A minibinder against a Phascolarctobacterium histidine kinase

The starting design was a helical minibinder of 64 residues, modelled with its second and third helices against a largely helical patch of a histidine kinase from Phascolarctobacterium.

The target, possibly one domain of the protein: MRELSLHILDLAQNSIEAGAHNVIIEINENENGFFVFRISDDGHGMSEEMVQKIRDPFVTTRTTRKVGMGIPFMDMVTKQCGGHLLIQSRKGKGTVVEAAFAKDNIDRPPLGDIVSSIKVLLVGTPYLELKFIYKIGTSGFDIDTRVIRSLLGDEADFTRPEVYTWFEEYLKQEISQLRCEQEV

The starting binder: SRRARLRRDFYELFRKIKGDDGDGDEEISEETEELIERLVEFFEENGVSPRFAIGLFELLLRLQ

Predicted structure:
């Protein structure tokens, strides 16, 4: 089974295809006993009818050729893990996808290399503004590419190794630090 | 204060990466002092952690 970081990347690509320029990816390893991730975007959004259709595995599978694990699979996996998949969307307003898994369910795929998935997203979509939020309970950190671009200007090119390597190492250090703080 | 601590950390980092050394306050240009003050204000206004602010300032200095 693929790790969640790759599914999160695929789901974030849906936001890009919806014309989003701003995406928020939030992960909480323990939100009241649940592992939760949320992907929010400012794309064109969907009607209630379309939201119901994208949950149907026969509709989504037949209409897309490059989709990895999509919404129907995430809906099934979250339910198998004692959680849920929620979609909030409105035309012209954007979309929020929330996936929840009981924190210690053995069937939950591991998160995997989320730092690499975030890097791939930014390198592949240079215009994207991303806010990445990582939490365990009420503790966490965030990073916002808008702050980075405001300071670095034209130097904020995530396709440059100096920039994406710094970004990767920063995220790795912050996640590691956050996990160490939970043991105290 | 938190602002004063961040300012001090920025001065130390600047000297480490760009400076010849150590105790040369007279060698820090007025332009550099103004940059550091603007950076402190920028990071406070954006509500970022000290670790993020220091890390991003370090990247800025190395890209120069």
């Amino acid at each position: 089974m693929r790790e969640l970081s790759l599914h999160i990347l695929d789901l974030a690509q849906n936001s890009i295809e919806a014309g989003a320029h701003n995406v928020i990816i939030e992960i909480n390893e323990n939100e009241n006993g649940f592992f939760v991730f949320r992907i929010s975007d400012d794309g064109h959004g969907m009607s209630e009818e379309m939201v119901q259709k994208i949950r149907d595995p026969f509709v989504t599978t037949r209409t897309t050729r490059k989709v990895g694990m999509g919404i129907p699979f995430m809906d099934m996996v979250t339910k198998q893990c004692g959680g849920h998949l929620l979609i909030q969307s409105r035309k012209g307003k954007g979309t929020v996808v929330e996936a929840a898994f009981a924190k210690d369910n053995i069937d939950r795929p591991p998160l995997g290399d989320i730092v690499s998935s975030i890097k791939v997203l930014l390198v592949g979509t240079p215009y994207l503004e991303l806010k990445f939020i990582y939490k365990i309970g009420t503790s966490g950190f965030d990073i916002d590419t808008r702050v980075i671009r405001s300071l670095l200007g034209d130097e904020a090119d995530f396709t440059r190794p100096e920039v994406y390597t710094w970004f990767e190492e920063y995220l790795k250090q912050e996640i590691s630090q956050l996990r160490c703080e939970q043991e105290v | 204060s938190r602002r004063a601590r961040l300012r001090r950390d920025f001065y130390e980092l600047f000297r480490k990466i760009k400076g010849d050394d150590g105790d040369g306050d007279e060698e820090i240009s007025e332009e550099t002092e103004e940059l550091i003050e603007r950076l402190v204000e920028f990071f406070e206004e954006n509500g970022v952690s000290p670790r993020f602010a220091i890390g991003l300032f370090e990247l800025l200095l190395r890209l120069q």

Residues numbered up to 64 are the binder's, and higher numbers are the target's. From the binder's second helix, L39, F42, F43 and N46 covered V147, S150 and L151. On the third, R51 formed a salt bridge with E174, F52 lay among I143, V147, I148, W166 and Y170, and G55 made a backbone hydrogen bond with W166. L56, L59, L60 and L63 continued along the hydrophobic surface around L151, L152 and W166.

Every structure and outcome here is a model's prediction, plausible but untested by experiment. Each round was compared with the working design, the best so far, and substitutions were carried forward only if they improved on it.

Round one tried F42W+F52S+L56V, and predicted affinity fell. W42 kept the phenylalanine's partners, but S52 only grazed the target, and V56 held I148 while losing L151, L152 and W166. Shrinking these two side chains probably cost packing, though the blame could not be apportioned.

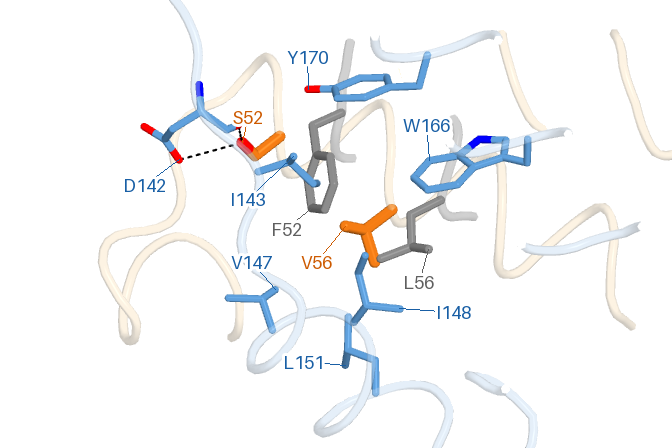
L56V and F52S near I148, W166 and Y170, with old side chains gray, new ones orange and target residues blue. In every panel, a dashed line is a polar contact in that particular model; only those that persist from model to model count as bonds in the text.

With F52M alone, the modelled interface deteriorated. Methionine reached I143 and Y170 but not V147, I148 or W166, and L56 and L60 also lost contacts. The flexible chain seemed to cover less than the ring while offering nothing in exchange.

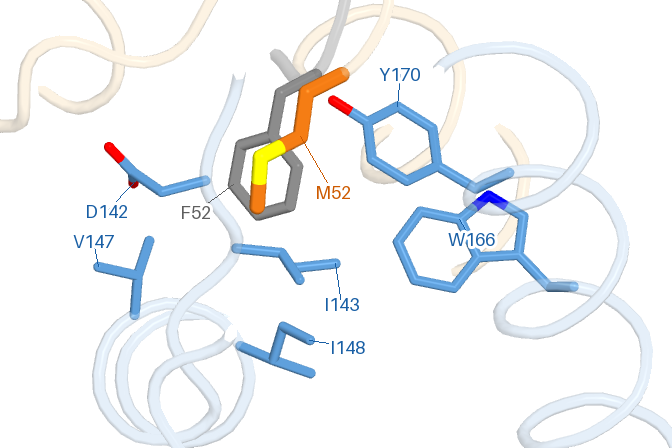
F52M beside the target's I143, V147, I148, W166 and Y170.

L60F left predicted affinity about the same. Phenylalanine rested on L151 and L152 just as leucine had, suggesting room for a ring. New contacts from V48 and L56 to V147 brought no clear benefit.

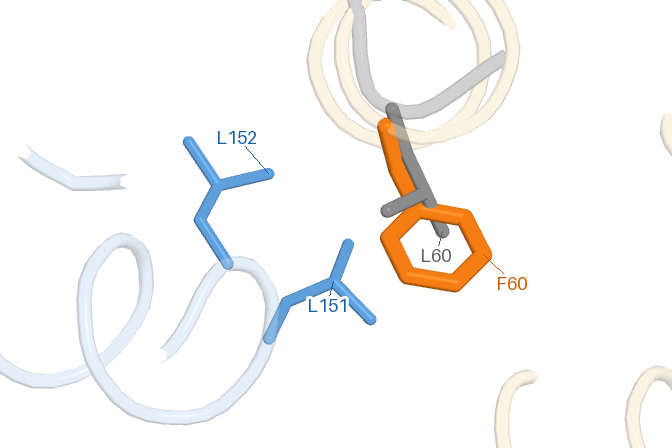
L60F with the target's L151 and L152.

F52Y+G55L+L63N was predicted to diminish binding greatly. The model could not place this variant reliably, so there were no new contacts to read. Leucine might have crowded W166, and asparagine removed a hydrophobic partner for L152, but neither was tested alone.

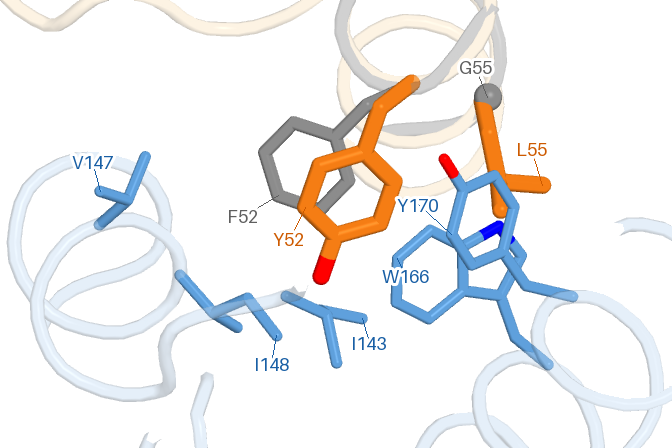
F52Y and G55L laid onto the earlier pose, near I143, W166 and Y170.

After R51L, predicted affinity was far lower. Leucine lay against Y170, Q173 and E174, and S49 gained a hydrogen bond to E174, but the salt bridge was gone. Apparently these contacts could not replace a positive charge facing the glutamate.

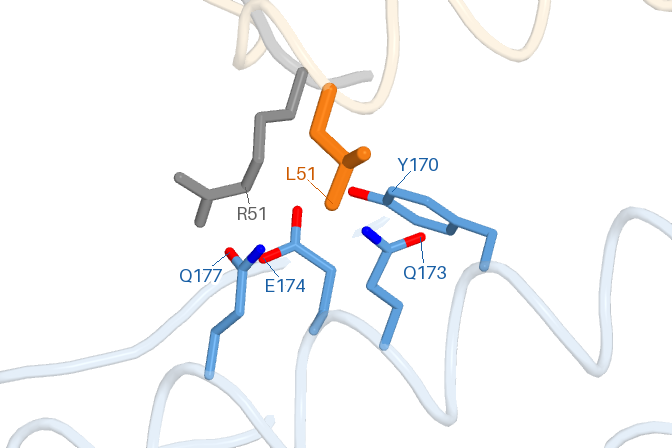
R51L among Y170, Q173, E174 and Q177.

In round six, F52L was expected to reduce affinity. Leucine retained I143, W166 and Y170 but let go of V147 and I148, while L56 lost L152. Like methionine, it appeared to give up packing without compensation.

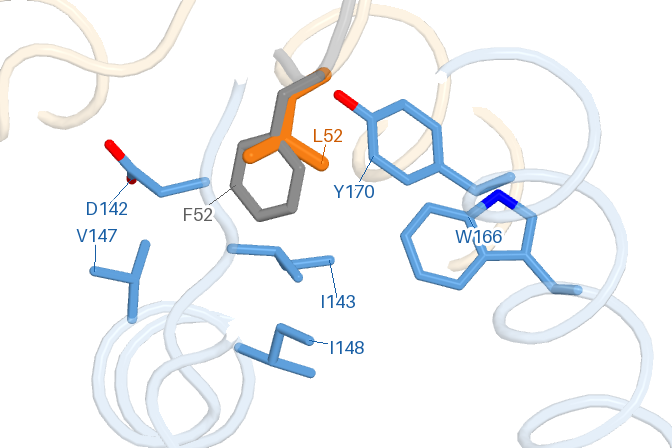
F52L with I143, V147, I148, W166 and Y170.

L59I made the modelled interface deteriorate sharply. Isoleucine kept L152 and W166 and added V163, and S49 and R51 gained contacts with Y170, yet G55 lost its backbone hydrogen bond to W166. Branching nearer the backbone may have disturbed how the helix sat, although the contacts hardly explained so large an effect.

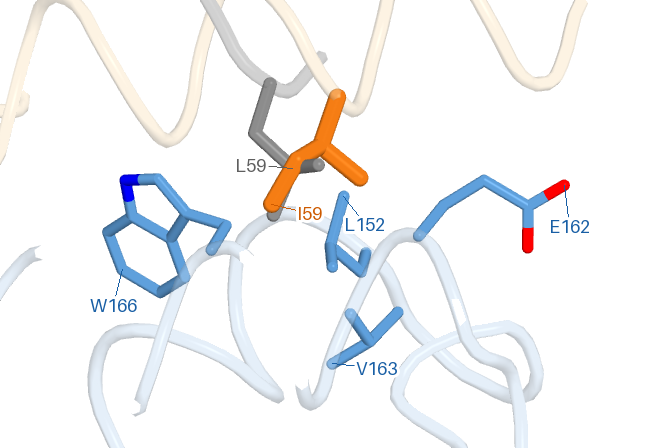
L59I near L152, V163 and W166.

Predicted affinity fell steeply with L63R. Leucine had rested against L152 and E162, whereas the arginine variant had no dependable binding position. A charge opposite to that of E162 might have looked attractive, but hydrophobic cover for L152 may have mattered more.

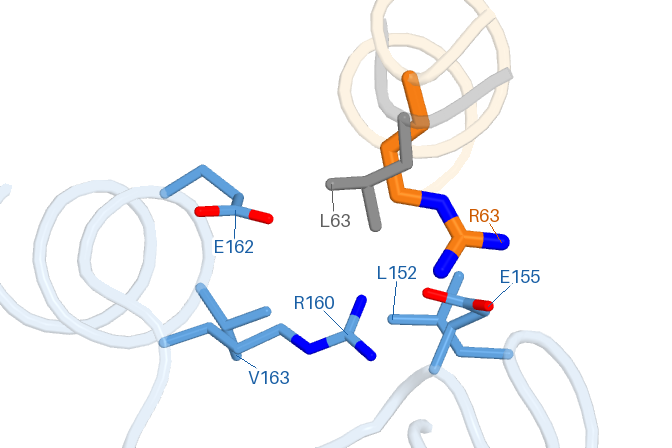
L63R near L152, E155, R160 and E162.

R51L+L56K+L59W was predicted to diminish binding severely, and its placement was uncertain. It repeated the costly loss of the E174 salt bridge, put a charge where L56 had met hydrophobic residues, and enlarged position 59. Any of these could have contributed.

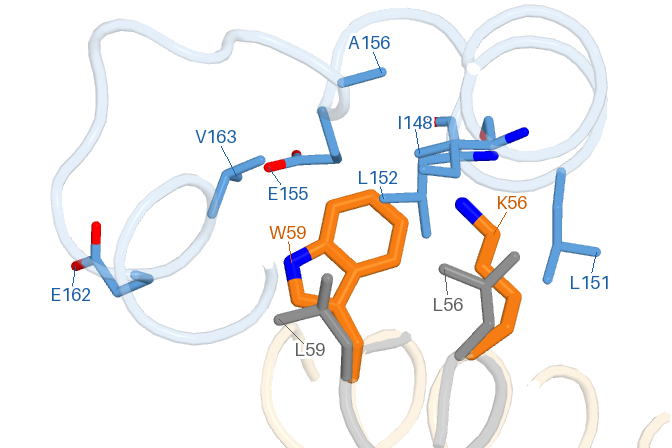
L59W and L56K laid onto the earlier pose, near I148, L151, L152 and E162.

Round ten brought L59E and a much lower predicted affinity. No reliable complex emerged. Leucine had packed against L152 and W166, and burying a carboxylate there would probably cost its hydration with little in return.

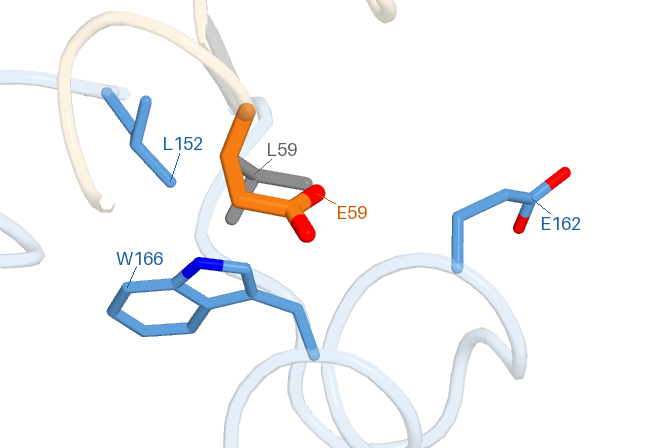
L59E laid onto the earlier pose, beside L152, E162 and W166.

V48E, in a binder loop, made little difference to the modelled interface. Valine had only brushed V147. Glutamate packed against it but approached the similarly charged D142, and F42, N46 and L60 each shed contact. Gains and losses may have cancelled at this peripheral position.

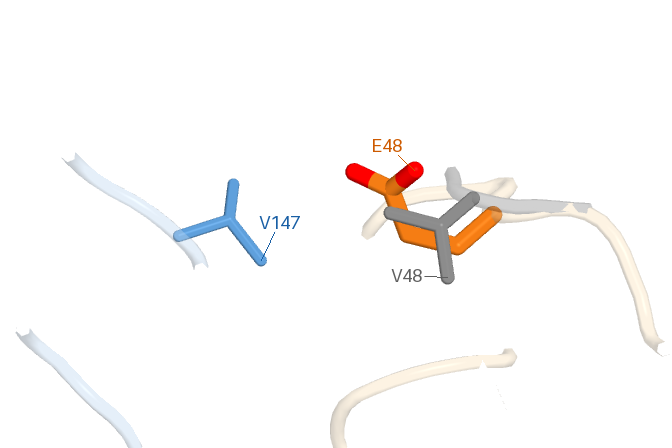
V48E next to the target's V147.

With F52Q, predicted affinity rose. Glutamine gave up V147, I148 and W166, and L56 lost L152, much as with methionine. However, it stayed against I143 and Y170 while hydrogen bonding to Y170 and the backbone of D142. These bonds, unavailable to the methionine and leucine side chains, plausibly more than repaid the lost packing. F52Q entered the working design.

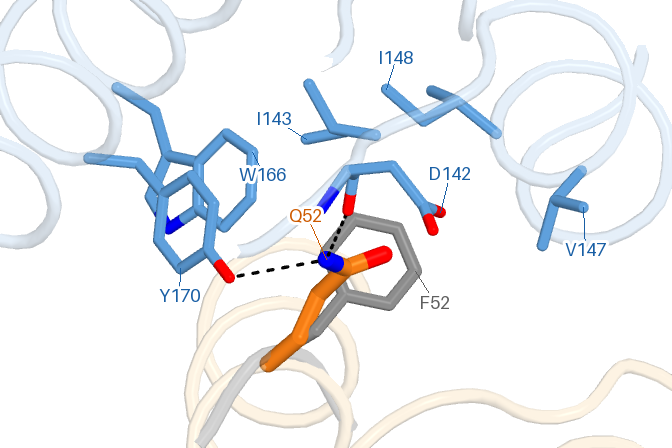
F52Q with D142, I143, W166 and Y170.

On that background, Q52Y+L59V+L63H was expected to reduce affinity greatly. The binder could not be positioned with confidence. It had lost the amide that bonded to D142 and Y170, along with two leucines touching L152, and the separate costs remained unknown.

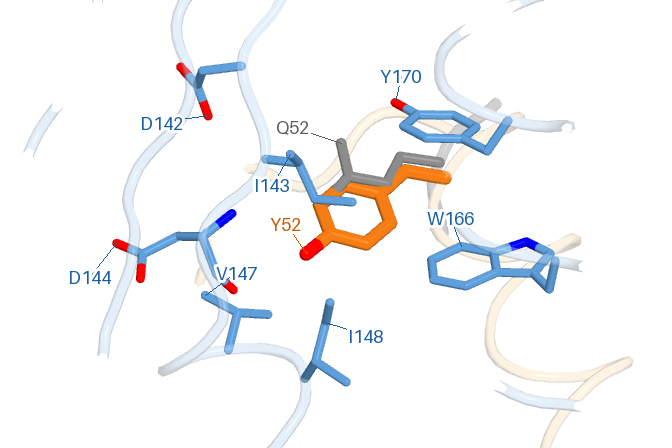
Q52Y near D142, I143, W166 and Y170.

Round fourteen combined N46R+G55S+L60Y, and the modelled interface improved. R46 still touched V147, and Y60 still covered L151 and L152. S55 kept the backbone hydrogen bond to W166, added another bond to that residue, and packed against W166 and Y170, while L56 lost I148. Serine's additions offered a plausible explanation, but no variant isolated them. All three substitutions joined Q52 in the working design.

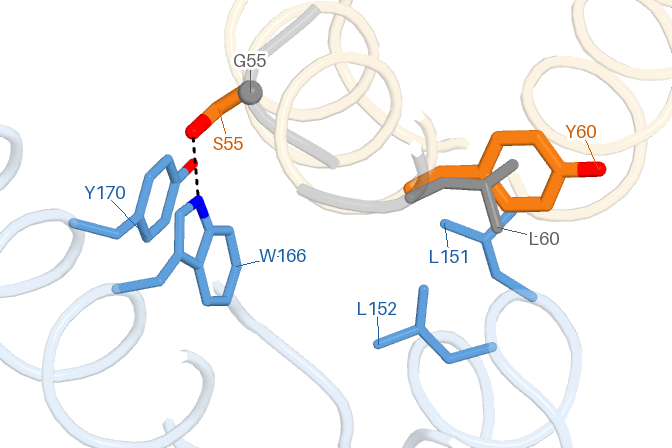
G55S and L60Y with L151, L152, W166 and Y170.

Predicted affinity was far lower for Q52N+L56M+Y60I. The binder shifted, and the shorter N52 left D142 and I143, bonding instead to E174 and the backbone of Y170. M56 added I148 and I60 kept L151 and L152, but R51 lost its salt bridge and F43 left L151. The new arrangement seemed a poor trade, whichever substitution caused it.

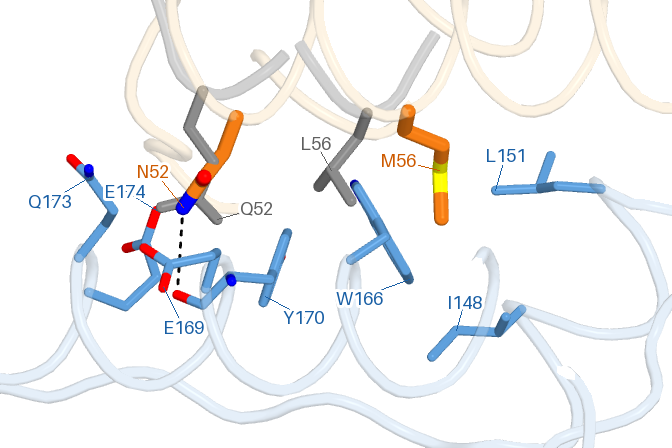
Q52N and L56M near I148, W166, Y170 and E174, with the old binder laid onto the new pose.

L39W+V48W+R51Q was predicted to diminish binding strongly. The tryptophans packed on L151 and I143, respectively, where their predecessors had scarcely touched the target. But Q51 merely skimmed Q173, with no salt bridge, and Q52 lost D142 and I143. Added bulk apparently could not make up for those losses.

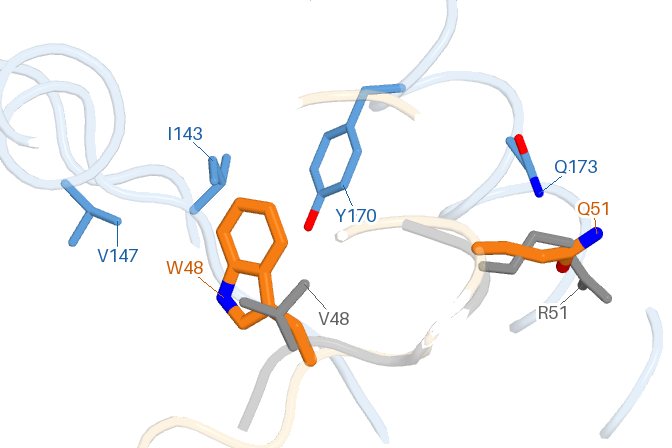
V48W and R51Q near I143, V147, Y170 and Q173, with the old binder laid onto the new pose.

With R51K+S55M+Y60R, predicted affinity fell. Lysine preserved the E174 salt bridge and hydrogen bonded to Q177, and R60 still lay on L151 and L152. M55 kept its packing and backbone bond but lacked serine's extra bond to W166, while F42 lost V147 and L56 exchanged L151 for I148. The retained charge may explain why the drop was milder than in other rounds that changed R51.

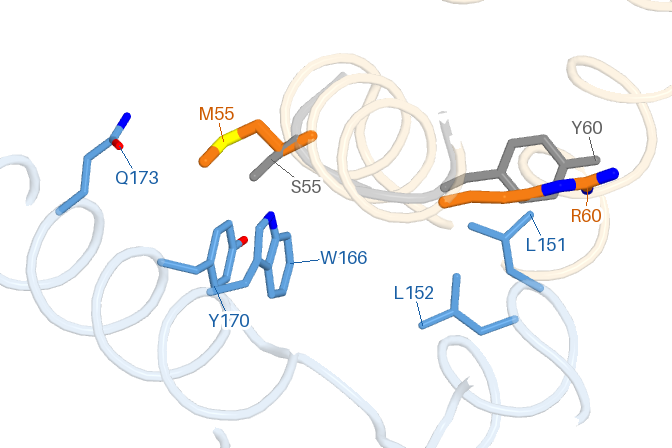
S55M and Y60R with L151, L152, W166 and Y170.

L56E+L59A+Y60F was expected to reduce affinity drastically, and no trustworthy placement was found. Phenylalanine had earlier been tolerated at position 60, so suspicion fell on the charge introduced beside L151 and W166 and on the packing removed at position 59.

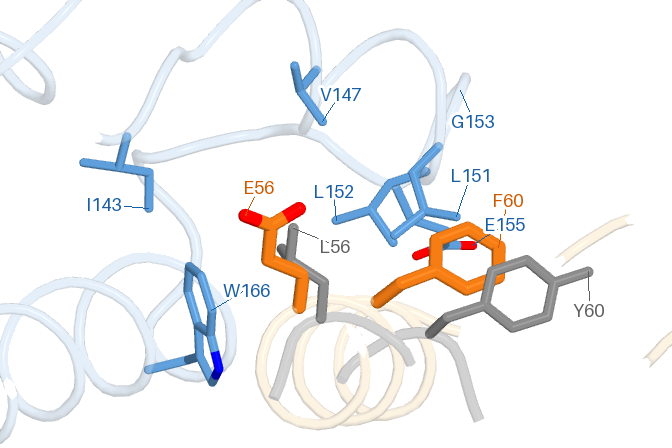
Y60F and L56E laid onto the earlier pose, near L151, L152 and W166.

The best design overall was therefore that of round fourteen, carrying N46R+F52Q+G55S+L60Y. Its predicted affinity was higher than that of the start, and its interface was modelled with confidence.

Its sequence: SRRARLRRDFYELFRKIKGDDGDGDEEISEETEELIERLVEFFEERGVSPRQAISLFELYLRLQ

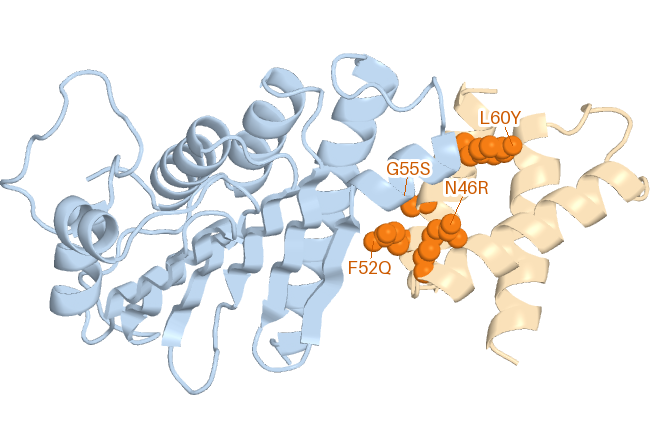
The whole final complex, with the target pale blue, the binder pale orange and side chains that differ from the start as orange spheres.

For this target, the predictions favored a hydrophobic centre with well-placed polar contacts beside it. Leucines at 56, 59 and 63 covered L151, L152 and W166, supported by F42 and F43 on L151. Position 59 rejected even isoleucine, and position 63 rejected arginine, while the evidence for L56 came only from combined substitutions.

On the polar side, the models favored a positive charge at 51 facing E174, and glutamine at 52 to reach both Y170 and the backbone of D142. Serine at 55 against W166, arginine at 46 and tyrosine at 60 were favored as a set. Position 60 also accepted phenylalanine, and position 48 tolerated glutamate. The changes to avoid, by these predictions, were neutralizing position 51, putting methionine or leucine at 52, and charging or reshaping the central leucines.